Minibinder designs against a Chitinophagaceae metal-sulfur cluster assembly factor

The target was a metal-sulfur cluster assembly factor from Chitinophagaceae.

Target sequence: MNIDITDPHYSEKMKVLQALYGVKDPELNINIVDLGLVYDIFINEEQKKVRIEMTLSTRSCPLGGIITNHARVAIEDELEGYEAEVELVWEPKWNYDNISAEGRAALGL

Starting minibinder: SRRRFEDMSLDEFVRLWLTGEMDELFEVMLDVGDAEARRLYDEWVREGSVSYRAARAWYDRIKAQ

Backbone model:
Amino acid sequence: MNIDITDPHYSEKMKVLQALYGVKDPELNINIVDLGLVYDIFINEEQKKVRIEMTLSTRSCPLGGIITNHARVAIEDELEGYEAEVELVWEPKWNYDNISAEGRAALGL
Amino acid sequence: SRRRFEDMSLDEFVRLWLTGEMDELFEVMLDVGDAEARRLYDEWVREGSVSYRAARAWYDRIKAQ
């Protein structure tokens, strides 16, 4: 996931991304950004709200609630005063090719 | 299944694990006739999951034979 340096919310989105790099799939011990699970970050600076859209590798992932809660807490810890919402989306379907080079290395690929 | 382990790349094996395609994954694994594959299958049936590390170690060992 890349954030354009010209994005008006670049600084806030980079902090969100930094927080999400600390959020790991408990089974793999690999962060959700490198697994290609994070689709979008939306900042509402006026209301101090951040919303992320993310997915899981399968709809039946039993760890979804744990992962999404960790993401929400991590974002709120990084962006003081912001309320975070983590939305699970299923379109587009997660694709194995969304895994970053770093994520592939962590999987031993 | 007609799918044989010999024809399964590491990428395909890992993809099946990541997407939770466990019926397909274990069908291929059990066809090898390896005791650890059976143990991992029994663990999956009992626990509803099998660790990536264990599945990956199994794959690497069998491919090295």
């Amino acid at each position: 996931m890349n954030i354009d340096i010209t994005d008006p919310h670049y600084s806030e989105k980079m902090k969100v991304l930094q927080a999400l790099y600390g959020v790991k799939d408990p089974e793999l011990n690999i962060n959700i950004v490198d697994l290609g699970l994070v689709y979008d970050i939306f900042i509402n600076e006026e209301q101090k709200k951040v919303r992320i859209e993310m997915t899981l590798s399968t709809r039946s992932c039993p760890l979804g609630g744990i992962i999404t809660n960790h993401a929400r807490v991590a974002i709120e810890d990084e962006l003081e005063g912001y309320e975070a919402e983590v939305e699970l989306v299923w379109e587009p379907k997660w694709n194995y090719d969304n895994i970053s080079a770093e994520g592939r290395a962590a999987l031993g690929l | 299944s007609r799918r044989r382990f010999e024809d399964m790349s590491l990428d395909e094996f890992v993809r099946l694990w990541l997407t939770g395609e466990m019926d397909e994954l274990f069908e291929v694994m059990l066809d090898v006739g390896d005791a650890e594959a059976r143990r991992l299958y029994d663990e999956w049936v009992r626990e509803g999951s099998v660790s990536y590390r264990a599945a990956r170690a199994w794959y690497d060992r069998i491919k090295a034979q």

All structures and binding outcomes below were predicted by computation, and none was measured.

Design 1 made the binder mutations Val14→Ile and Glu27→Asp, and was predicted to boost binding greatly over the start. In the binder's first helix, Val14 had packed only against target Leu109, whereas isoleucine, one carbon larger, also reached Tyr96 and Leu107. Binder Asp11 and Arg15 gained polar contacts with target Tyr96 and Asp97, while binder Tyr52 lost touch with Leu107. Position 27, in the second helix, made no steady target contact in either form, so fuller hydrophobic packing at 14 was the likelier cause. This design became the reference.

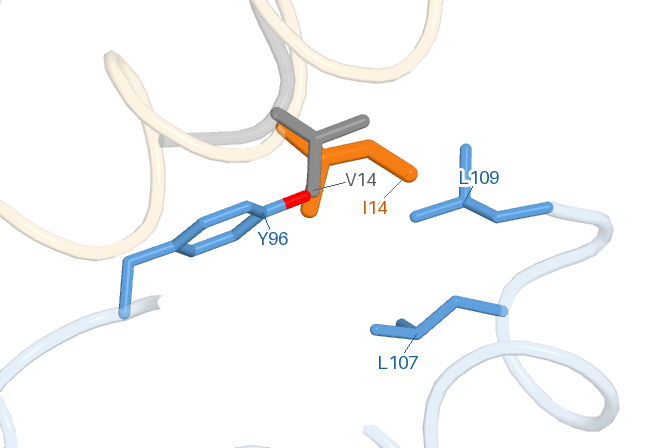
Val14→Ile beside target Tyr96, Leu107 and Leu109, with the old side chain gray, the new one orange and target residues blue. These views use one predicted model apiece and draw its polar contacts as dashes; the description keeps to bonds found in a majority of the models.

Design 2 added Ile14→Leu and Arg56→Val to the reference, and predicted binding diminished sharply. No reliable complex was modelled. Leucine branches farther from the backbone than isoleucine and may have fitted the same patch poorly. In the fourth helix, valine could not replace the hydrogen bond from binder Arg56 to the backbone of target Leu107.

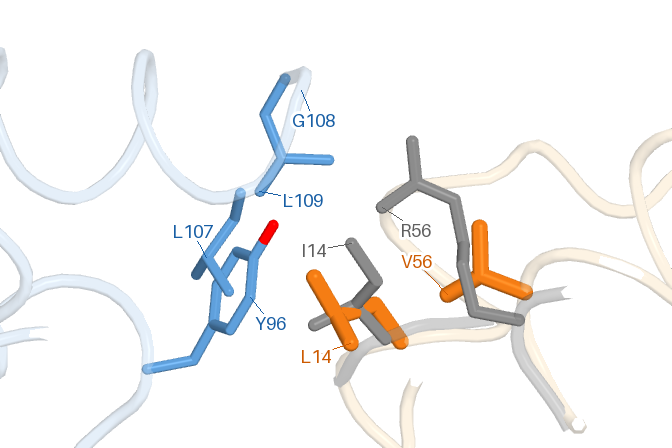
Ile14→Leu and Arg56→Val with target Tyr96, Leu107, Gly108 and Leu109.

Design 3, with Leu10→Tyr and Leu18→Gln, was predicted to diminish binding greatly. Its placement on the target was uncertain. In the reference's first helix, Leu10 packed against target Leu109, and Leu18 lay against Leu28, Trp94 and Tyr96 while hydrogen bonding to Ser57. A polar amide probably suited that hydrophobic cluster badly, though the bulky tyrosine could also have interfered.

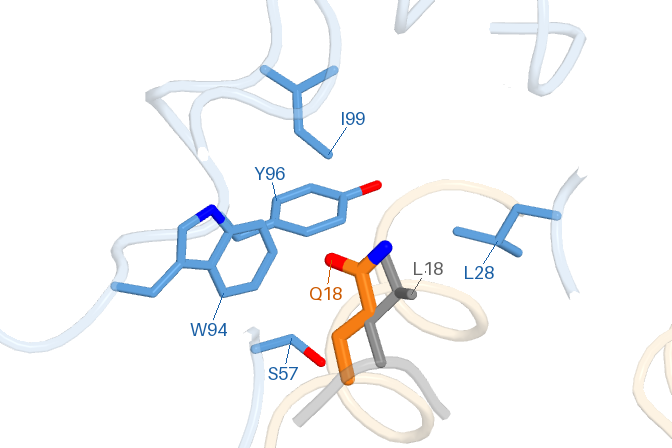
Leu18→Gln, laid onto the reference pose, with target Leu28, Ser57, Trp94, Tyr96 and Ile99.

In design 4, Asp11→Val and Arg53→Lys greatly diminished predicted binding. The binder found no dependable position. Its Asp11 had formed a salt bridge with target Arg104 and hydrogen bonds with Tyr96, and valine has neither charge nor a polar side chain. That loss seemed more important than the conservative swap at binder Arg53, which only grazed target Glu27.

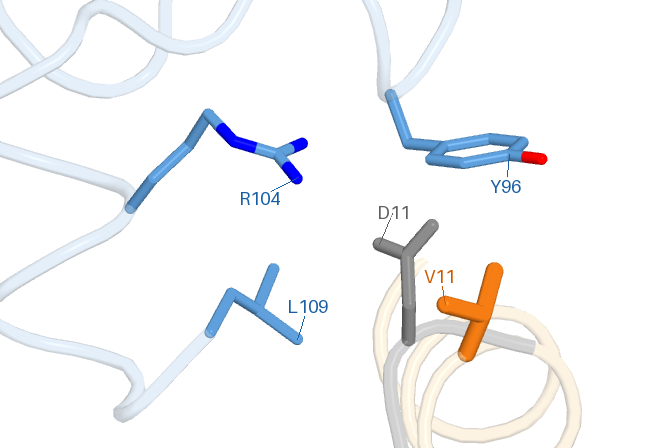
Asp11→Val with target Tyr96, Arg104 and Leu109.

Design 5 paired Leu10→Ile with Arg56→Val, and binding was predicted to diminish steeply. The model gave no trustworthy arrangement. Isoleucine kept the hydrophobic character that faced target Leu109 but changed its shape, and valine again removed the group that bonded to the Leu107 backbone. Either could have been responsible.

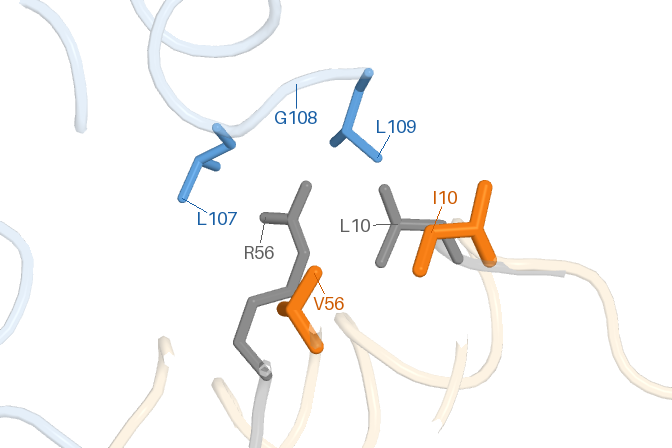
Leu10→Ile and Arg56→Val with target Leu107, Gly108 and Leu109.

Design 6 carried Ile14→Leu and Arg56→Glu, which were predicted to diminish binding heavily. The complex could not be placed with confidence. Glutamate is long and polar, but unlike arginine it cannot ordinarily donate a hydrogen bond to a backbone carbonyl such as that of target Leu107. Because Leu14 was present again, the two positions could not be judged separately.

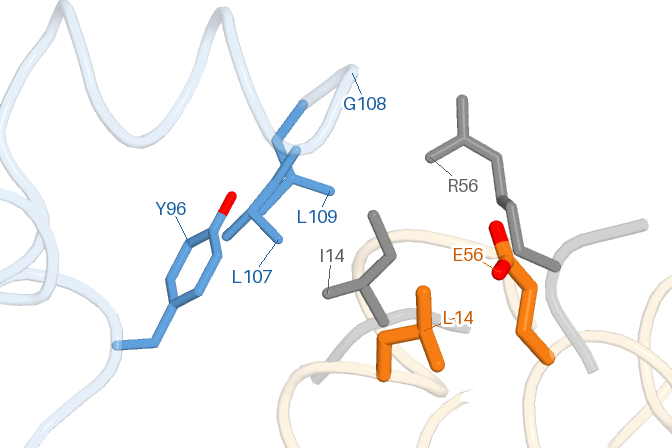
Ile14→Leu and Arg56→Glu with target Tyr96, Leu107, Gly108 and Leu109.

Asp11→Ser and Arg56→Pro made up design 7, whose predicted binding was greatly diminished. No convincing pose emerged. Serine can hydrogen bond but lacks the charge to pair with target Arg104. Proline gave up the bond to target Leu107 and may also have distorted the binder's fourth helix.

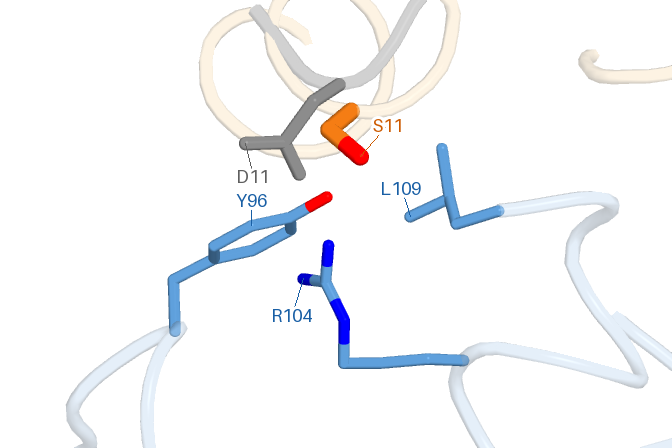
Asp11→Ser, laid onto the reference pose, with target Tyr96, Arg104 and Leu109.

Design 8 introduced Leu10→Met and Gly20→Lys and was predicted to diminish binding substantially. Gly20, in a binder loop, had just brushed target Thr58. Lysine there formed salt bridges with target Asp25 and Glu27 and packed against Cys61 and Pro62, and binder Leu18 gained contacts too. However, Met10 only skimmed target Gly108 and Leu109, and binder Asp11 lost its Arg104 salt bridge along with its backbone hydrogen bond and packing with Tyr96. The new contacts apparently did not make up for those lost around positions 10 and 11.

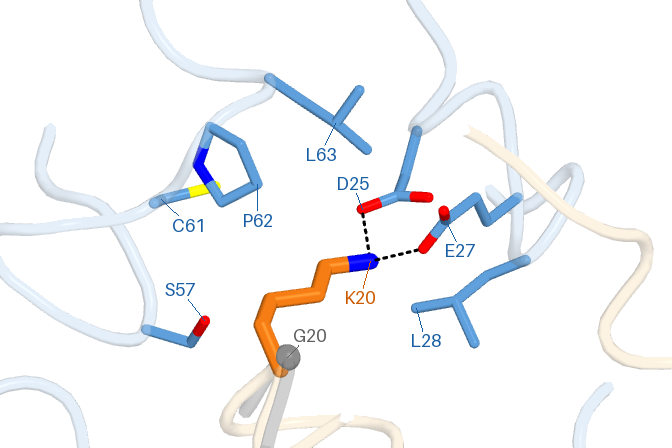
Gly20→Lys, with the old binder laid onto the new pose, near target Asp25, Glu27, Cys61 and Pro62.

With Ile14→Glu and Tyr52→His, design 9 showed a large drop in predicted binding. Histidine, in the fourth helix, preserved tyrosine's packing on target Glu27 and Leu28 and its backbone hydrogen bond with Glu27. Glu14 hardly reached Tyr96 or Leu109 and no longer met Leu107, and binder Asp11 came away from Leu109. The likelier cause was therefore a charged group facing a hydrophobic patch.

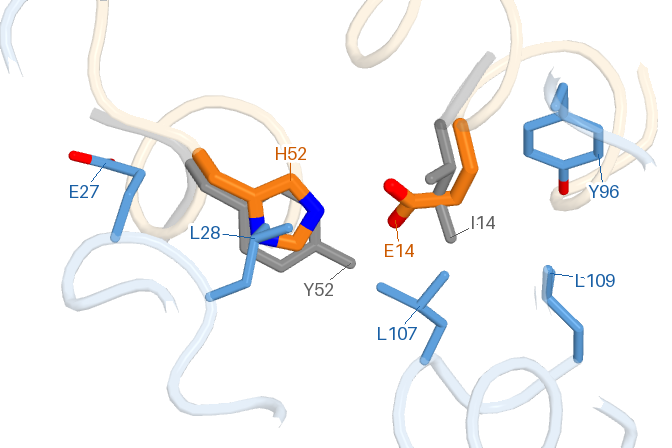
Tyr52→His and Ile14→Glu with target Glu27, Leu28, Tyr96, Leu107 and Leu109.

Design 10 combined Arg3→Met and Ile62→Met and was predicted to boost binding. Neither position, one in the binder's opening loop and the other in its fourth helix, touched the target steadily before or after. Binder Asp11 lost its packing on target Leu109, so the contacts did not explain the gain. Both methionines were carried forward in the new reference.

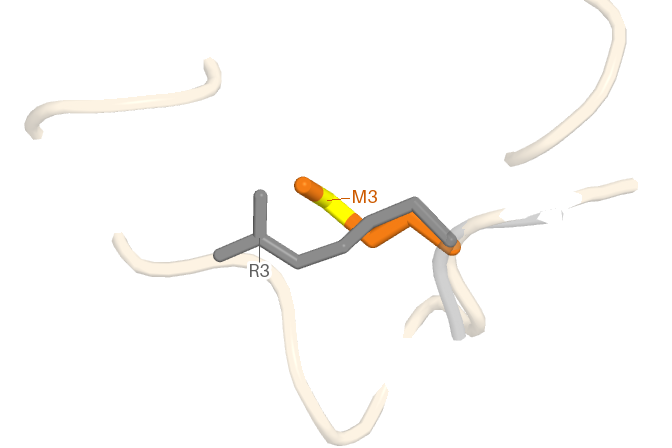
Arg3→Met, with no target residue close enough to be drawn.

Gly20→Asn and Tyr52→Ser, in design 11, were predicted to diminish binding greatly. The binding mode was left unresolved. Serine was probably too small to cover target Glu27 and Leu28 as the tyrosine and histidine rings had. Replacing glycine may also have strained the binder loop near target Thr58.

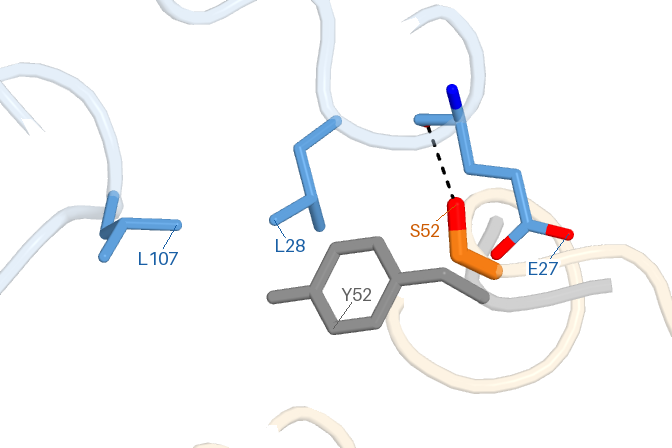
Tyr52→Ser with target Glu27, Leu28 and Leu107.

Design 12 brought in Arg15→Lys and Leu18→Val, and predicted binding fell far below the reference. There was no reliable pose to inspect. Lysine kept the charge of binder Arg15 but lacked its flat guanidinium group, which may have helped it lie against target Tyr96. Valine, though hydrophobic, was perhaps too short to span target Leu28, Trp94 and Tyr96.

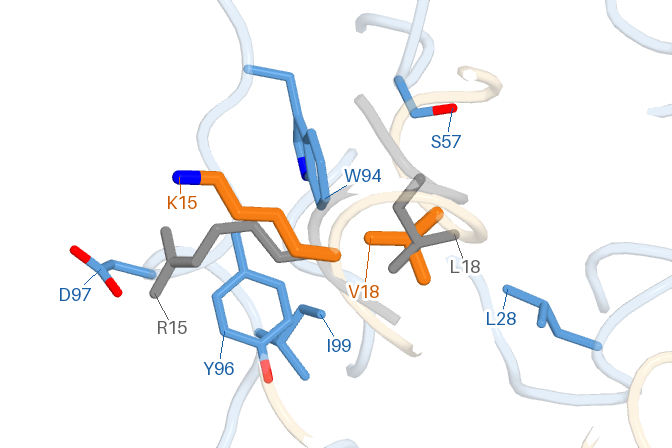
Leu18→Val and Arg15→Lys with target Leu28, Trp94, Tyr96 and Asp97.

For design 13, Leu18→Gln and Ser51→Tyr were predicted to diminish binding severely. The modelled placement was doubtful. Ser51, in a binder loop, had only a glancing contact with target Glu27, and tyrosine may have crowded it. Glutamine at 18 had now fared badly with two different partners, consistent with a need for leucine's hydrophobic bulk.

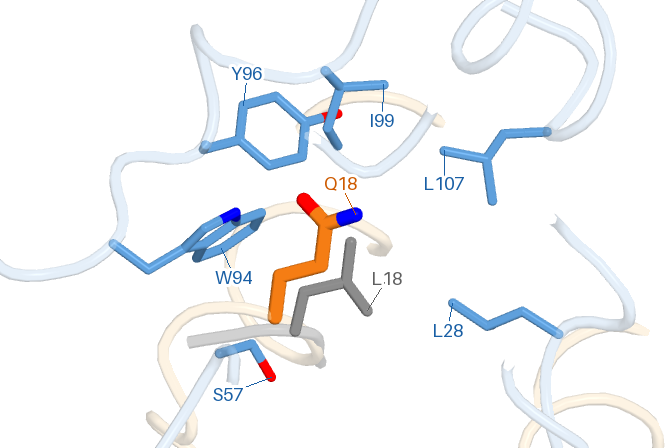
Leu18→Gln, laid onto the reference pose, with target Leu28, Ser57, Trp94 and Tyr96.

Design 14 contained Ile14→Val and Trp17→Tyr, and its predicted binding diminished sharply. Valine kept target Tyr96 and Leu109 but lost Leu107, which binder Tyr52 contacted instead, as at the start. Binder Asp11 and Tyr52 lost their backbone hydrogen bonds with target Tyr96 and Glu27, though binder Thr19 gained packing on Trp94. Position 17, in the first helix, touched the target only lightly with either ring, which pointed to the smaller residue at 14.

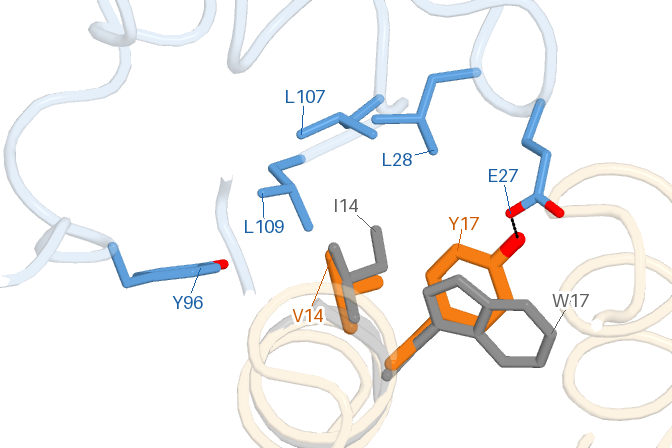
Ile14→Val and Trp17→Tyr with target Glu27, Leu28, Tyr96, Leu107 and Leu109.

Design 15 used Leu10→Ala and Ser51→Gly, with a steep decline in predicted binding. No credible complex resulted. Alanine removed most of the side chain that had packed against target Leu109, and glycine may have loosened the binder loop beside target Glu27.

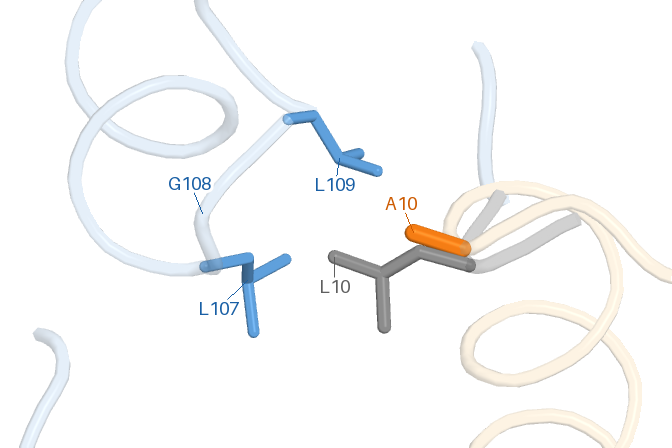
Leu10→Ala with target Leu107, Gly108 and Leu109.

Leu10→Phe and Asp11→Ser together, in design 16, were predicted to diminish binding greatly. The binder's position was again uncertain. Serine removed the charge opposite target Arg104, and the rigid phenyl ring may not have fitted against Leu109. With larger, smaller and similar-sized replacements all appearing in weaker designs, position 10 seemed sensitive to shape, although it was never changed alone.

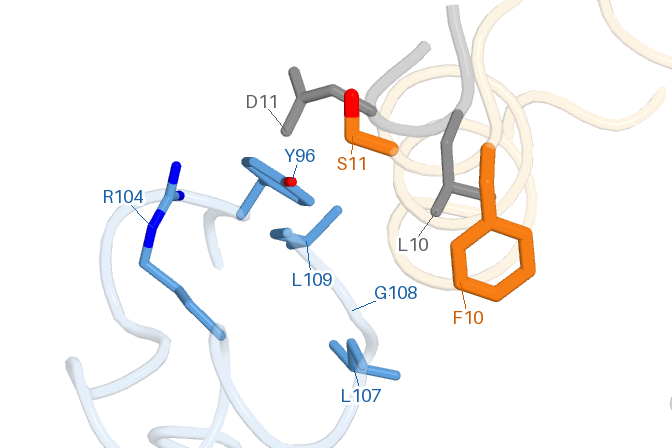
Asp11→Ser and Leu10→Phe with target Tyr96, Arg104, Leu107 and Leu109.

Design 17 made Trp17→Tyr and Ala55→Val, which were predicted to boost binding. Tyr17 grazed target Glu27 just as tryptophan had, and position 55, in the fourth helix, made no steady target contact either way. Binder Asp11 shifted its packing from target Tyr96 to Leu109, but the contacts offered no clear explanation. Since Tyr17 was tolerated here, the loss in design 14 more probably came from Val14. Both mutations were kept.

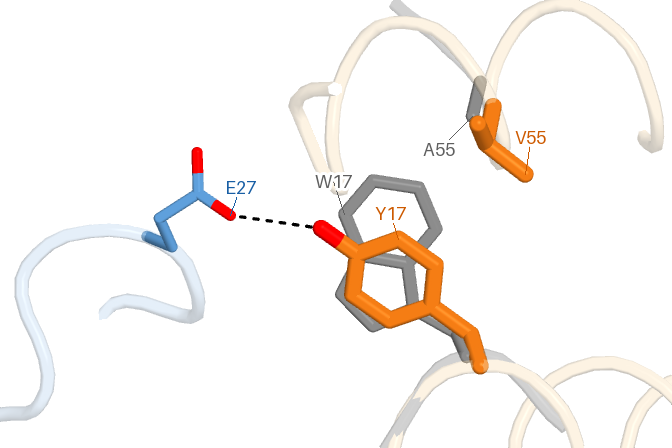
Trp17→Tyr and Ala55→Val with target Glu27.

Design 17 was the best overall, with a confidently modelled interface and a large predicted boost in binding over the start. It carried Arg3→Met, Val14→Ile, Trp17→Tyr, Glu27→Asp, Ala55→Val and Ile62→Met.

Final sequence: SRMRFEDMSLDEFIRLYLTGEMDELFDVMLDVGDAEARRLYDEWVREGSVSYRAVRAWYDRMKAQ

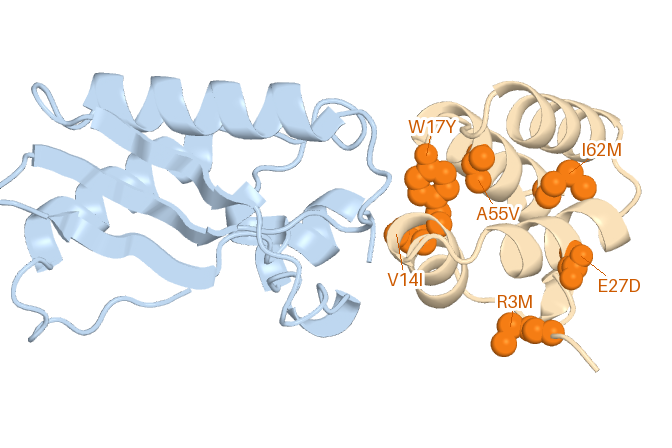
The final complex, with the target pale blue, the binder pale orange and side chains that differ from the start as orange spheres.

The predictions favored a binder whose first helix laid well-fitted aliphatic side chains on the target's hydrophobic surface: Leu10 on Leu109, Ile14 on Tyr96, Leu107 and Leu109, and Leu18 on Leu28, Trp94 and Tyr96. Beside these, they favored an acidic Asp11 facing target Arg104 and Tyr96, and a basic Arg15 facing Tyr96 and Asp97. From the fourth helix, the preferred groups were a ring at 52, over target Glu27 and Leu28, and Arg56 as a hydrogen bond donor to the Leu107 backbone.

Mutations always came in pairs, so these preferences remained inferences, best supported for Ile14. The predictions argued against polar, shortened or reshaped side chains at binder positions 10, 14 and 18, against removing the charge at 11 or the arginine at 56, and against replacing Gly20 to gain new contacts at the expense of existing ones.